# Mutating a minibinder against a fungal short-chain dehydrogenase/reductase-like protein

The starting design was a helical minibinder of 67 residues, set mainly against loops of its target, the short-chain dehydrogenase/reductase-like protein SDR from leotiomyceta. All structures and changes in binding were predicted by computer, not measured experimentally.

Target sequence: MIETVLVVGATGNIGVAAVKAALRTKRHVLAVVRNQTSADKLFKHVGVREGITTVEADVRSETGLQEVVDKAKAGKLPAFQHVYSTVGTMDMTSPIQNLSTSAFREVMSIAVESNYFAYRATVPYLIDQAKEDSTWTLMTGAAGTSGWAGVTAVAQGALFSLANVACRENAKTNIRFNEVYLACRVDYDSVAEGKGVISSSKFADNYEQILSRPDIKGCRVSVLKPEDIEELKFEKKLA

Starting binder: MKFKEDEDLLEYLRKNKEKYKKRINYYFAKEDDADVTDEELKELVNFIMGFSSASGEDEVDLEKYLK

Backbone model:
Amino acid sequence: MIETVLVVGATGNIGVAAVKAALRTKRHVLAVVRNQTSADKLFKHVGVREGITTVEADVRSETGLQEVVDKAKAGKLPAFQHVYSTVGTMDMTSPIQNLSTSAFREVMSIAVESNYFAYRATVPYLIDQAKEDSTWTLMTGAAGTSGWAGVTAVAQGALFSLANVACRENAKTNIRFNEVYLACRVDYDSVAEGKGVISSSKFADNYEQILSRPDIKGCRVSVLKPEDIEELKFEKKLA
Amino acid sequence: MKFKEDEDLLEYLRKNKEKYKKRINYYFAKEDDADVTDEELKELVNFIMGFSSASGEDEVDLEKYLK
Repeated sequence: MIETVLVVGATGNIGVAAVKAALRTKRHVLAVVRNQTSADKLFKHVGVREGITTVEADVRSETGLQEVVDKAKAGKLPAFQHVYSTVGTMDMTSPIQNLSTSAFREVMSIAVESNYFAYRATVPYLIDQAKEDSTWTLMTGAAGTSGWAGVTAVAQGALFSLANVACRENAKTNIRFNEVYLACRVDYDSVAEGKGVISSSKFADNYEQILSRPDIKGCRVSVLKPEDIEELKFEKKLA
Repeated sequence: MKFKEDEDLLEYLRKNKEKYKKRINYYFAKEDDADVTDEELKELVNFIMGFSSASGEDEVDLEKYLK
């Protein structure tokens, strides 16, 4: 039976890398996209359509990802046992007290709530399905570690904490939950060429290793430099 | 101001270095009036372009990063 990976945030440079990793490892992809234009963008960056099912969903809606899960349960979409979530946005307004309430809420909605809604909708589904070696991977950014990125840092800090909670609560479930902490530029293959930037195709090696290694559970997997893709740098989130 | 290419954003920042000097120096934890080197501009462009692409954006809105 072919395993399937749900990718949330599929059209960005990181999401494309996750899709490529899943396909390389002979897995089917269920890609969450906003609309057909986004689906076409995904196919262009990945370079193939084969092995990819797209589903339109509003990741910011409290029910958007639950509807995806319900369709998978009903056989209207492929069942999945892996989730990769990489929804983010940026606002670096400084000083932070100059940020409007609506801009603050926009960042929290896109970067924090969307990832949480994906987690909330999918984790019960994966636990009930009880498939051995189910995985959940959350992307976070090093911008959350320093104070110069404004509300972006606040949102990433919230995701560091969500990852701590998820690692603790899944310590004894069938889900290998991990955080991927990124401190390097990744970009689409066409953009990365000749720039010394990690391509999506190269970054795919990171997720391939996470999928294949049962010892990577409850960890922060750090990519602080390109060499960290070759030999994974990881440690338990909670000692 | 919106940008699609690294080189266009880099050239814009080179030409407008004094306008953004304080904000750029803040990013690098330097004094407001410190000289901004070309290497620092390249690093900032690399950061901005990568985050924009990670968000799935077709163009960089510089005001999100340097206001």

The binder's second helix ran past target N13, M90 and R185, while its first helix rested Y26 and Y27 on target W148. Binder Y65 lay against target M90 and M92. Salt bridges joined binder D6 to target R185 and K195, and binder D58 to target K41. Each variant was built from, and compared with, the best design so far, called the reference.

## 1. Positions 46, 51 and 67

Mutating N to E at position 46, F to Y at 51 and K to R at 67 was predicted to weaken binding. Binder E46 and R67 formed salt bridges with target R185 and D91, respectively, and the new tyrosine hydrogen-bonded to the backbone of target T89. These bonds may not have repaid the cost of stripping water from polar groups. The starting design remained the reference.

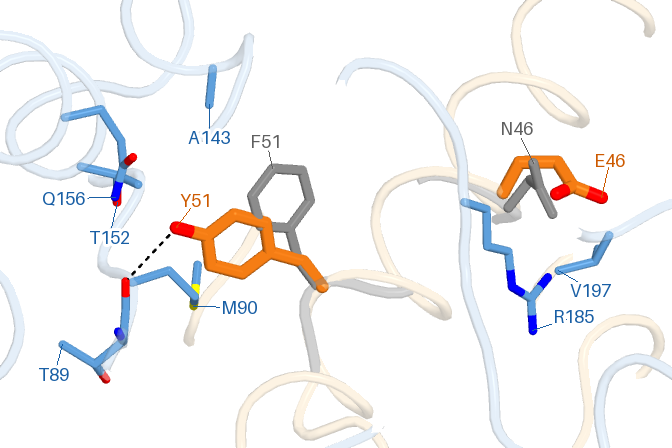
F to Y at 51 and N to E at 46 near target T89, M90 and R185, with old side chains gray, new ones orange and target residues blue. These views use one predicted model apiece and draw its polar contacts as dashes; the description keeps to bonds found in a majority of the models.

## 2. Positions 26, 27, 46 and 53

With Y to L at position 26, Y to A at 27, N to W at 46 and S to T at 53, the modelled interaction became far weaker. The variant could not be placed reliably and was discarded. Removing both tyrosines from beside target W148 was one possible cause.

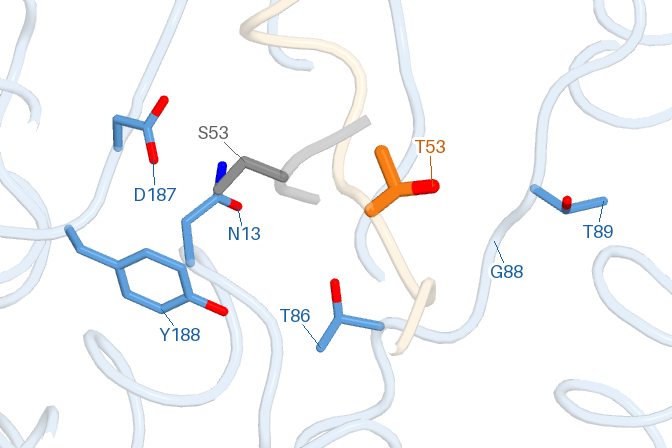
S to T at 53, overlaid on the earlier pose, near target N13, D187 and Y188.

## 3. Positions 26, 50, 51 and 54

Changing Y to F at position 26, G to S at 50, F to M at 51 and A to F at 54 left predicted binding about the same. Where alanine had only grazed the target, binder F54 reached target I14, V87, G88 and M139. The other mutations may have offset this added packing, and none of the four was kept.

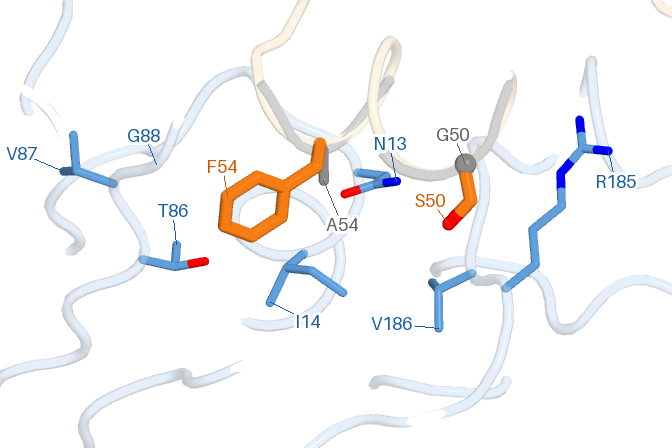
A to F at 54 and G to S at 50, with target I14, V87, G88 and R185.

## 4. Positions 54, 55 and 65

A variant with A to F at position 54, S to M at 55 and Y to F at 65 was predicted to bind far better. Binder F54 settled against target I14, T86, G88 and M139. Binder M55 traded serine's hydrogen bond for packing against target T89 and M90, while binder F65 kept the tyrosine's partners. Greater burial of nonpolar surface plausibly explained the gain, although no mutation was isolated. This became the reference.

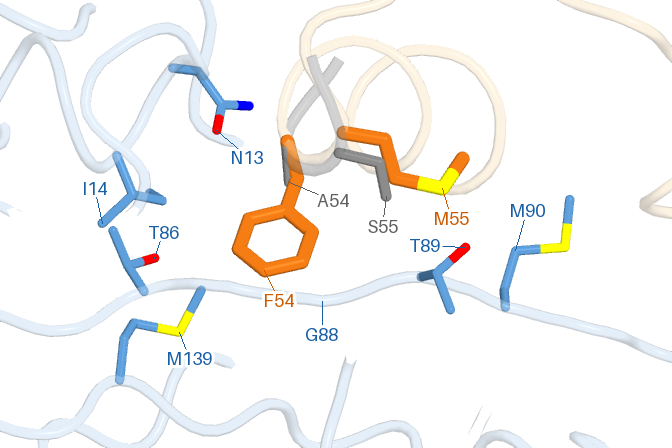
A to F at 54 and S to M at 55 among target I14, T86, M90 and M139.

## 5. Positions 26, 51 and 53

Mutating Y to Q at position 26, F to Y at 51 and S to Q at 53 weakened the modelled interaction. Binder Y51 and Q53 added hydrogen bonds to the target backbone, but position 51 lost target T152, and binder F54 lost target I14 and T86. The larger polar side chains may have disturbed nearby packing. The reference stood.

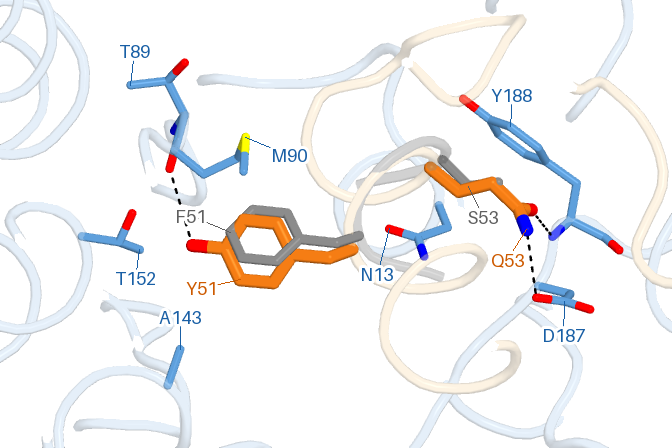
S to Q at 53 and F to Y at 51 beside target T89, M90, D187 and Y188.

## 6. Positions 26, 46, 49 and 56

Together, Y to Q at position 26, N to D at 46, M to L at 49 and G to S at 56 were predicted to strengthen binding. Binder D46 turned a hydrogen bond with target R185 into a salt bridge. Binder S56, with a hydroxyl that glycine lacks, hydrogen-bonded to target T11 and K41. As position 26 largely released target W148, binder R23 engaged it. Any of these could have helped, and all four mutations were carried forward.

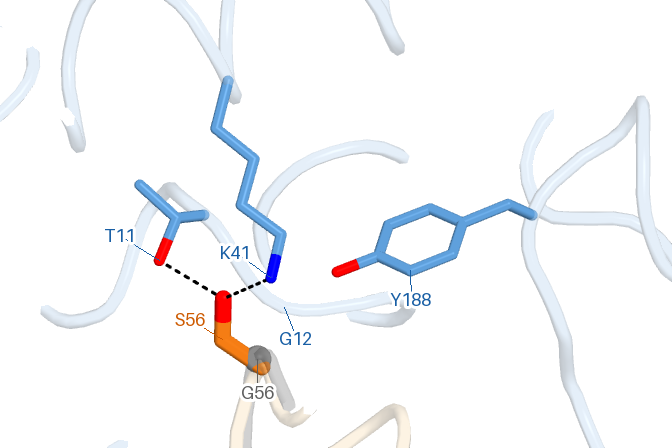
G to S at 56 near target T11, G12 and K41.

## 7. Positions 54, 55 and 67

The variant carrying F to L at position 54, M to W at 55 and K to Y at 67 was predicted to bind far worse. Leucine scarcely reached the surface that phenylalanine had covered, binder F51 lost target T89 and T152, and a salt bridge to target D91 disappeared. A smaller side chain beside a bulkier one may have seated the helix poorly. The variant was dropped.

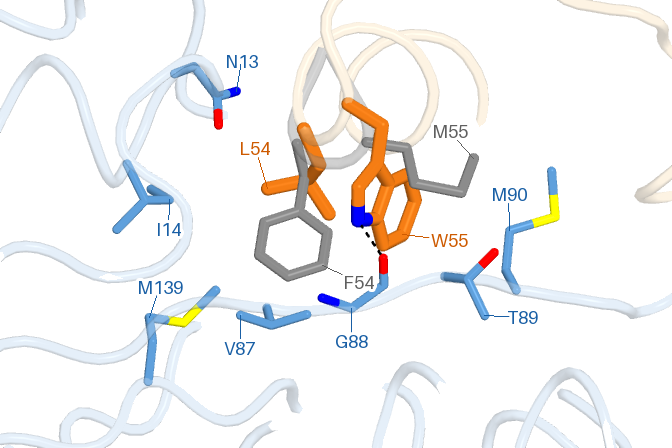
F to L at 54 and M to W at 55, with target G88, T89, M90 and M139.

## 8. Positions 5, 6 and 46

After E to I at position 5, D to Y at 6 and D to K at 46, the modelled interaction was much weaker. No dependable pose emerged, and the reference was retained. Both aspartates had paired with target R185, and binder D6 also with target K195, so removing acids and adding a lysine probably spoiled the charge match.

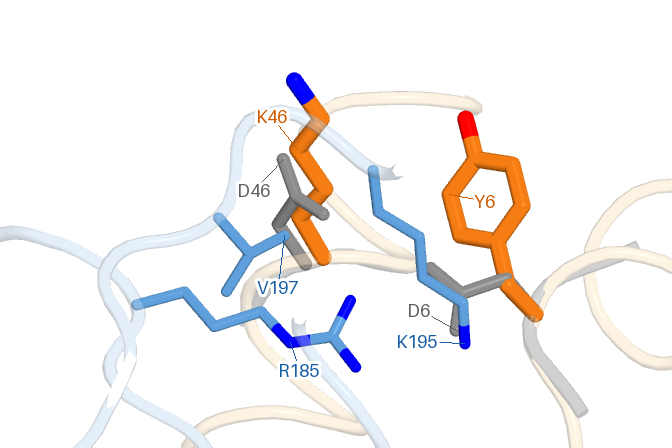
D to K at 46 and D to Y at 6, overlaid on the earlier pose, near target R185 and K195.

## 9. Positions 18, 48 and 67

Changing E to K at position 18, I to M at 48 and K to R at 67 strengthened the modelled interaction. The contacts did not explain why: positions 18 and 48 never steadily touched the target, and arginine gave up lysine's bonds to target D91 and T93. The variant became the reference.

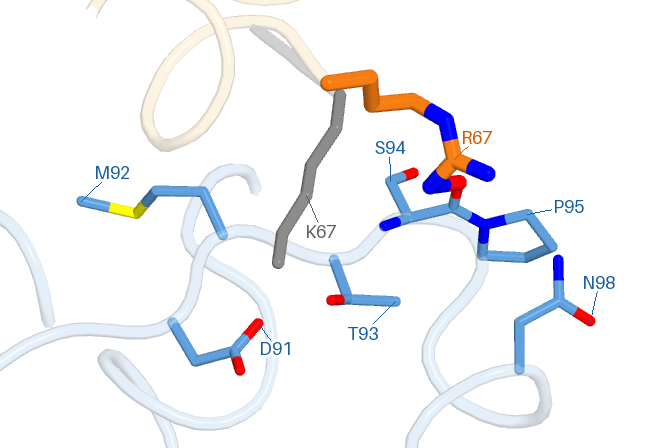
K to R at 67 beside target D91, T93 and S94.

## 10. Positions 46, 49 and 67

With D to N at position 46, L to F at 49 and R to K at 67, predicted binding was essentially unchanged. The salt bridge from position 46 to target R185 reverted to a hydrogen bond, while binder K67 regained its bridge to target D91. These effects may have been small or may have cancelled, and the reference stayed.

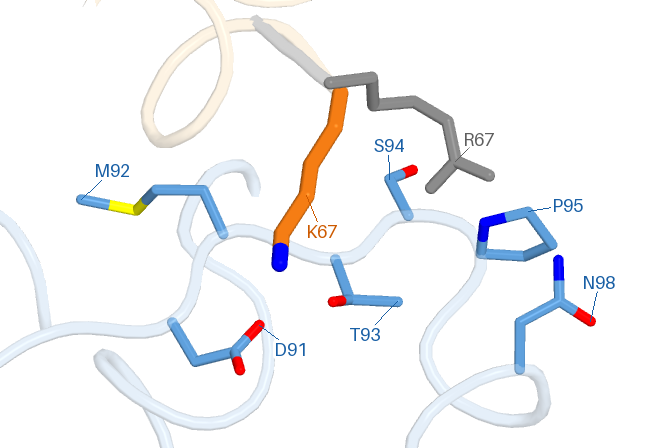
R to K at 67 near target D91 and T93.

## 11. Positions 6, 53, 64 and 67

Mutating D to E at position 6, S to Y at 53, K to Y at 64 and R to Y at 67 was predicted to weaken binding greatly. Binder E6 preserved both salt bridges, but binder Y53 lost serine's hydrogen bond to target D187 despite reaching target V191. A large ring may suit this polar site poorly. Nothing was carried forward.

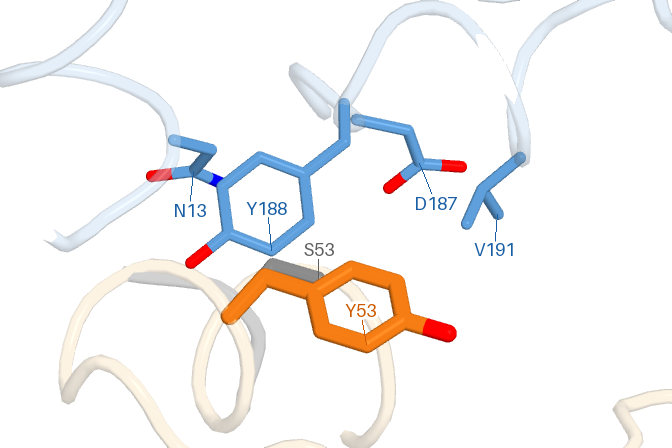
S to Y at 53 among target N13, D187, Y188 and V191.

## 12. Positions 23, 56 and 67

The combination of R to E at position 23, S to G at 56 and R to K at 67 made the modelled interaction far weaker. Binder R23 had hydrogen-bonded to the backbone of target M92 and W148, whereas glutamate, shorter and lacking arginine's donor groups, made no lasting contact. Glycine also lost target T11. Both losses probably mattered, and the variant was set aside.

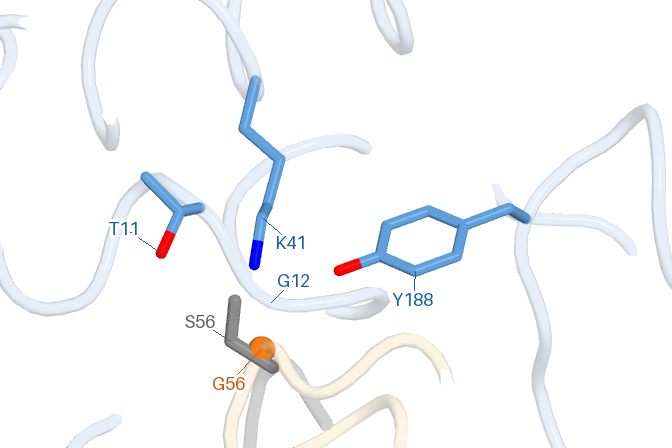
S to G at 56 beside target T11 and K41.

## 13. Positions 26, 46, 49 and 50

A variant with Q to A at position 26, D to Y at 46, L to D at 49 and G to Y at 50 was predicted to bind much worse. Its placement was too uncertain to assign contacts, although two new rings might have crowded the helix face near target R185. The reference was kept.

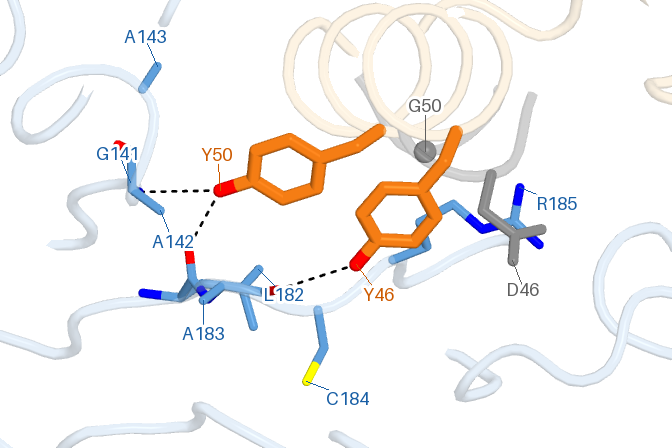
G to Y at 50 and D to Y at 46 near target A142, C184 and R185.

## 14. Positions 26, 56 and 65

Changing Q to Y at position 26, S to T at 56 and F to W at 65 was predicted to weaken binding. Binder Y26 returned to target W148 while binder R23 left it, suggesting that the two competed for that surface. Threonine also lacked serine's side-chain hydrogen bonds to target T11 and K41. These mutations were not adopted.

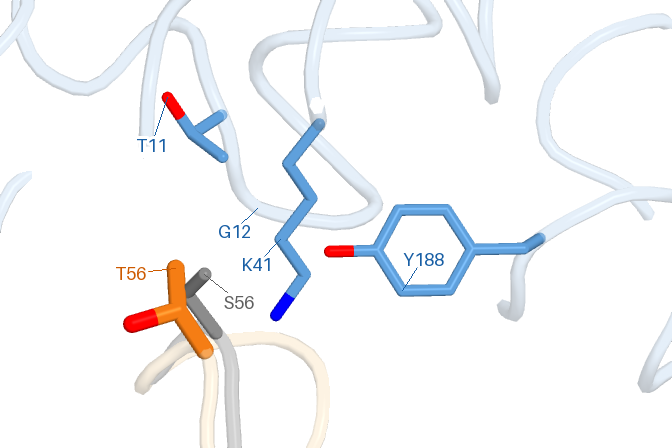
S to T at 56 near target T11 and K41.

## 15. Positions 49, 54, 55 and 56

With L to F at position 49, F to A at 54, M to L at 55 and S to G at 56, the modelled interaction grew weaker. Positions 49 and 55 kept their partners, but alanine lost target T86, G88 and M139, and glycine lost target T11. These two truncations were the likelier causes, and the reference held.

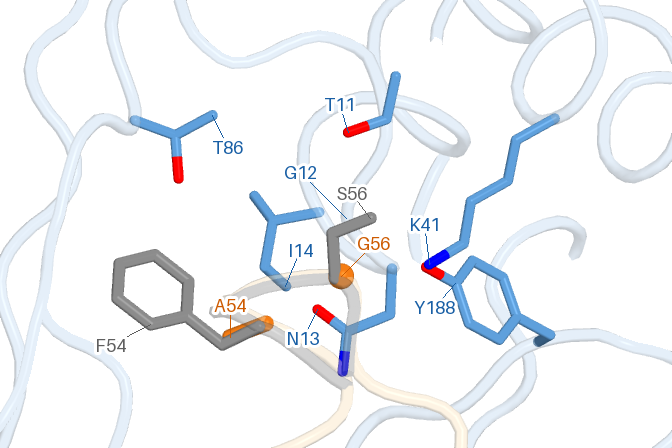
F to A at 54 and S to G at 56, with target T11, N13, K41 and T86.

## What the target wants from a binder

The best design was variant 9, which also carried the mutations of variants 4 and 6. It had a confidently modelled interface and was predicted to bind far better than the start.

Final binder: MKFKEDEDLLEYLRKNKKKYKKRINQYFAKEDDADVTDEELKELVDFMLGFSSFMSEDEVDLEKFLR

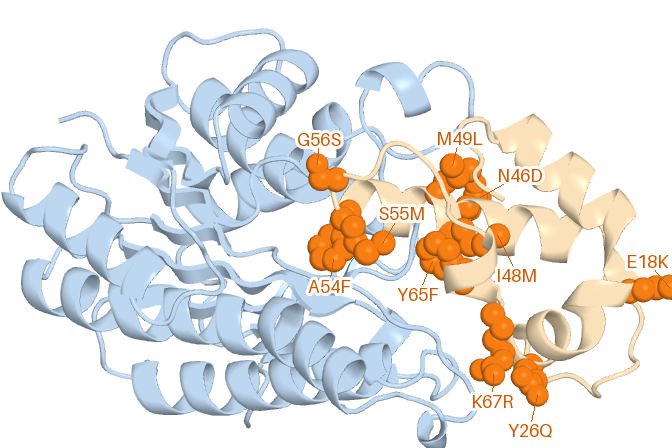
The final complex, with the target pale blue, the binder pale orange and side chains that differ from the start as orange spheres.

Because mutations came in groups, preferences at single positions remain inferences. The predictions favored a nonpolar center, with binder F54 against target T86, G88 and M139, binder F51, M55 and F65 around target M90, and binder Y27 and F47 on target W148.

Around this center they favored matched polar groups. Target R185 was best met by an acid at binder position 6 and aspartate or asparagine at 46. Small hydroxyl side chains fitted well, binder S53 beside target D187 and binder S56 beside target T11 and K41. Binder R23 bonded to the target backbone, reaching target W148 when binder position 26 was glutamine.

The predictions disfavored variants that removed the acids facing target R185 and K195, reversed the charge at binder position 23, shrank the ring at 54, put tyrosine at 51, or placed bulky side chains at 46 or 53.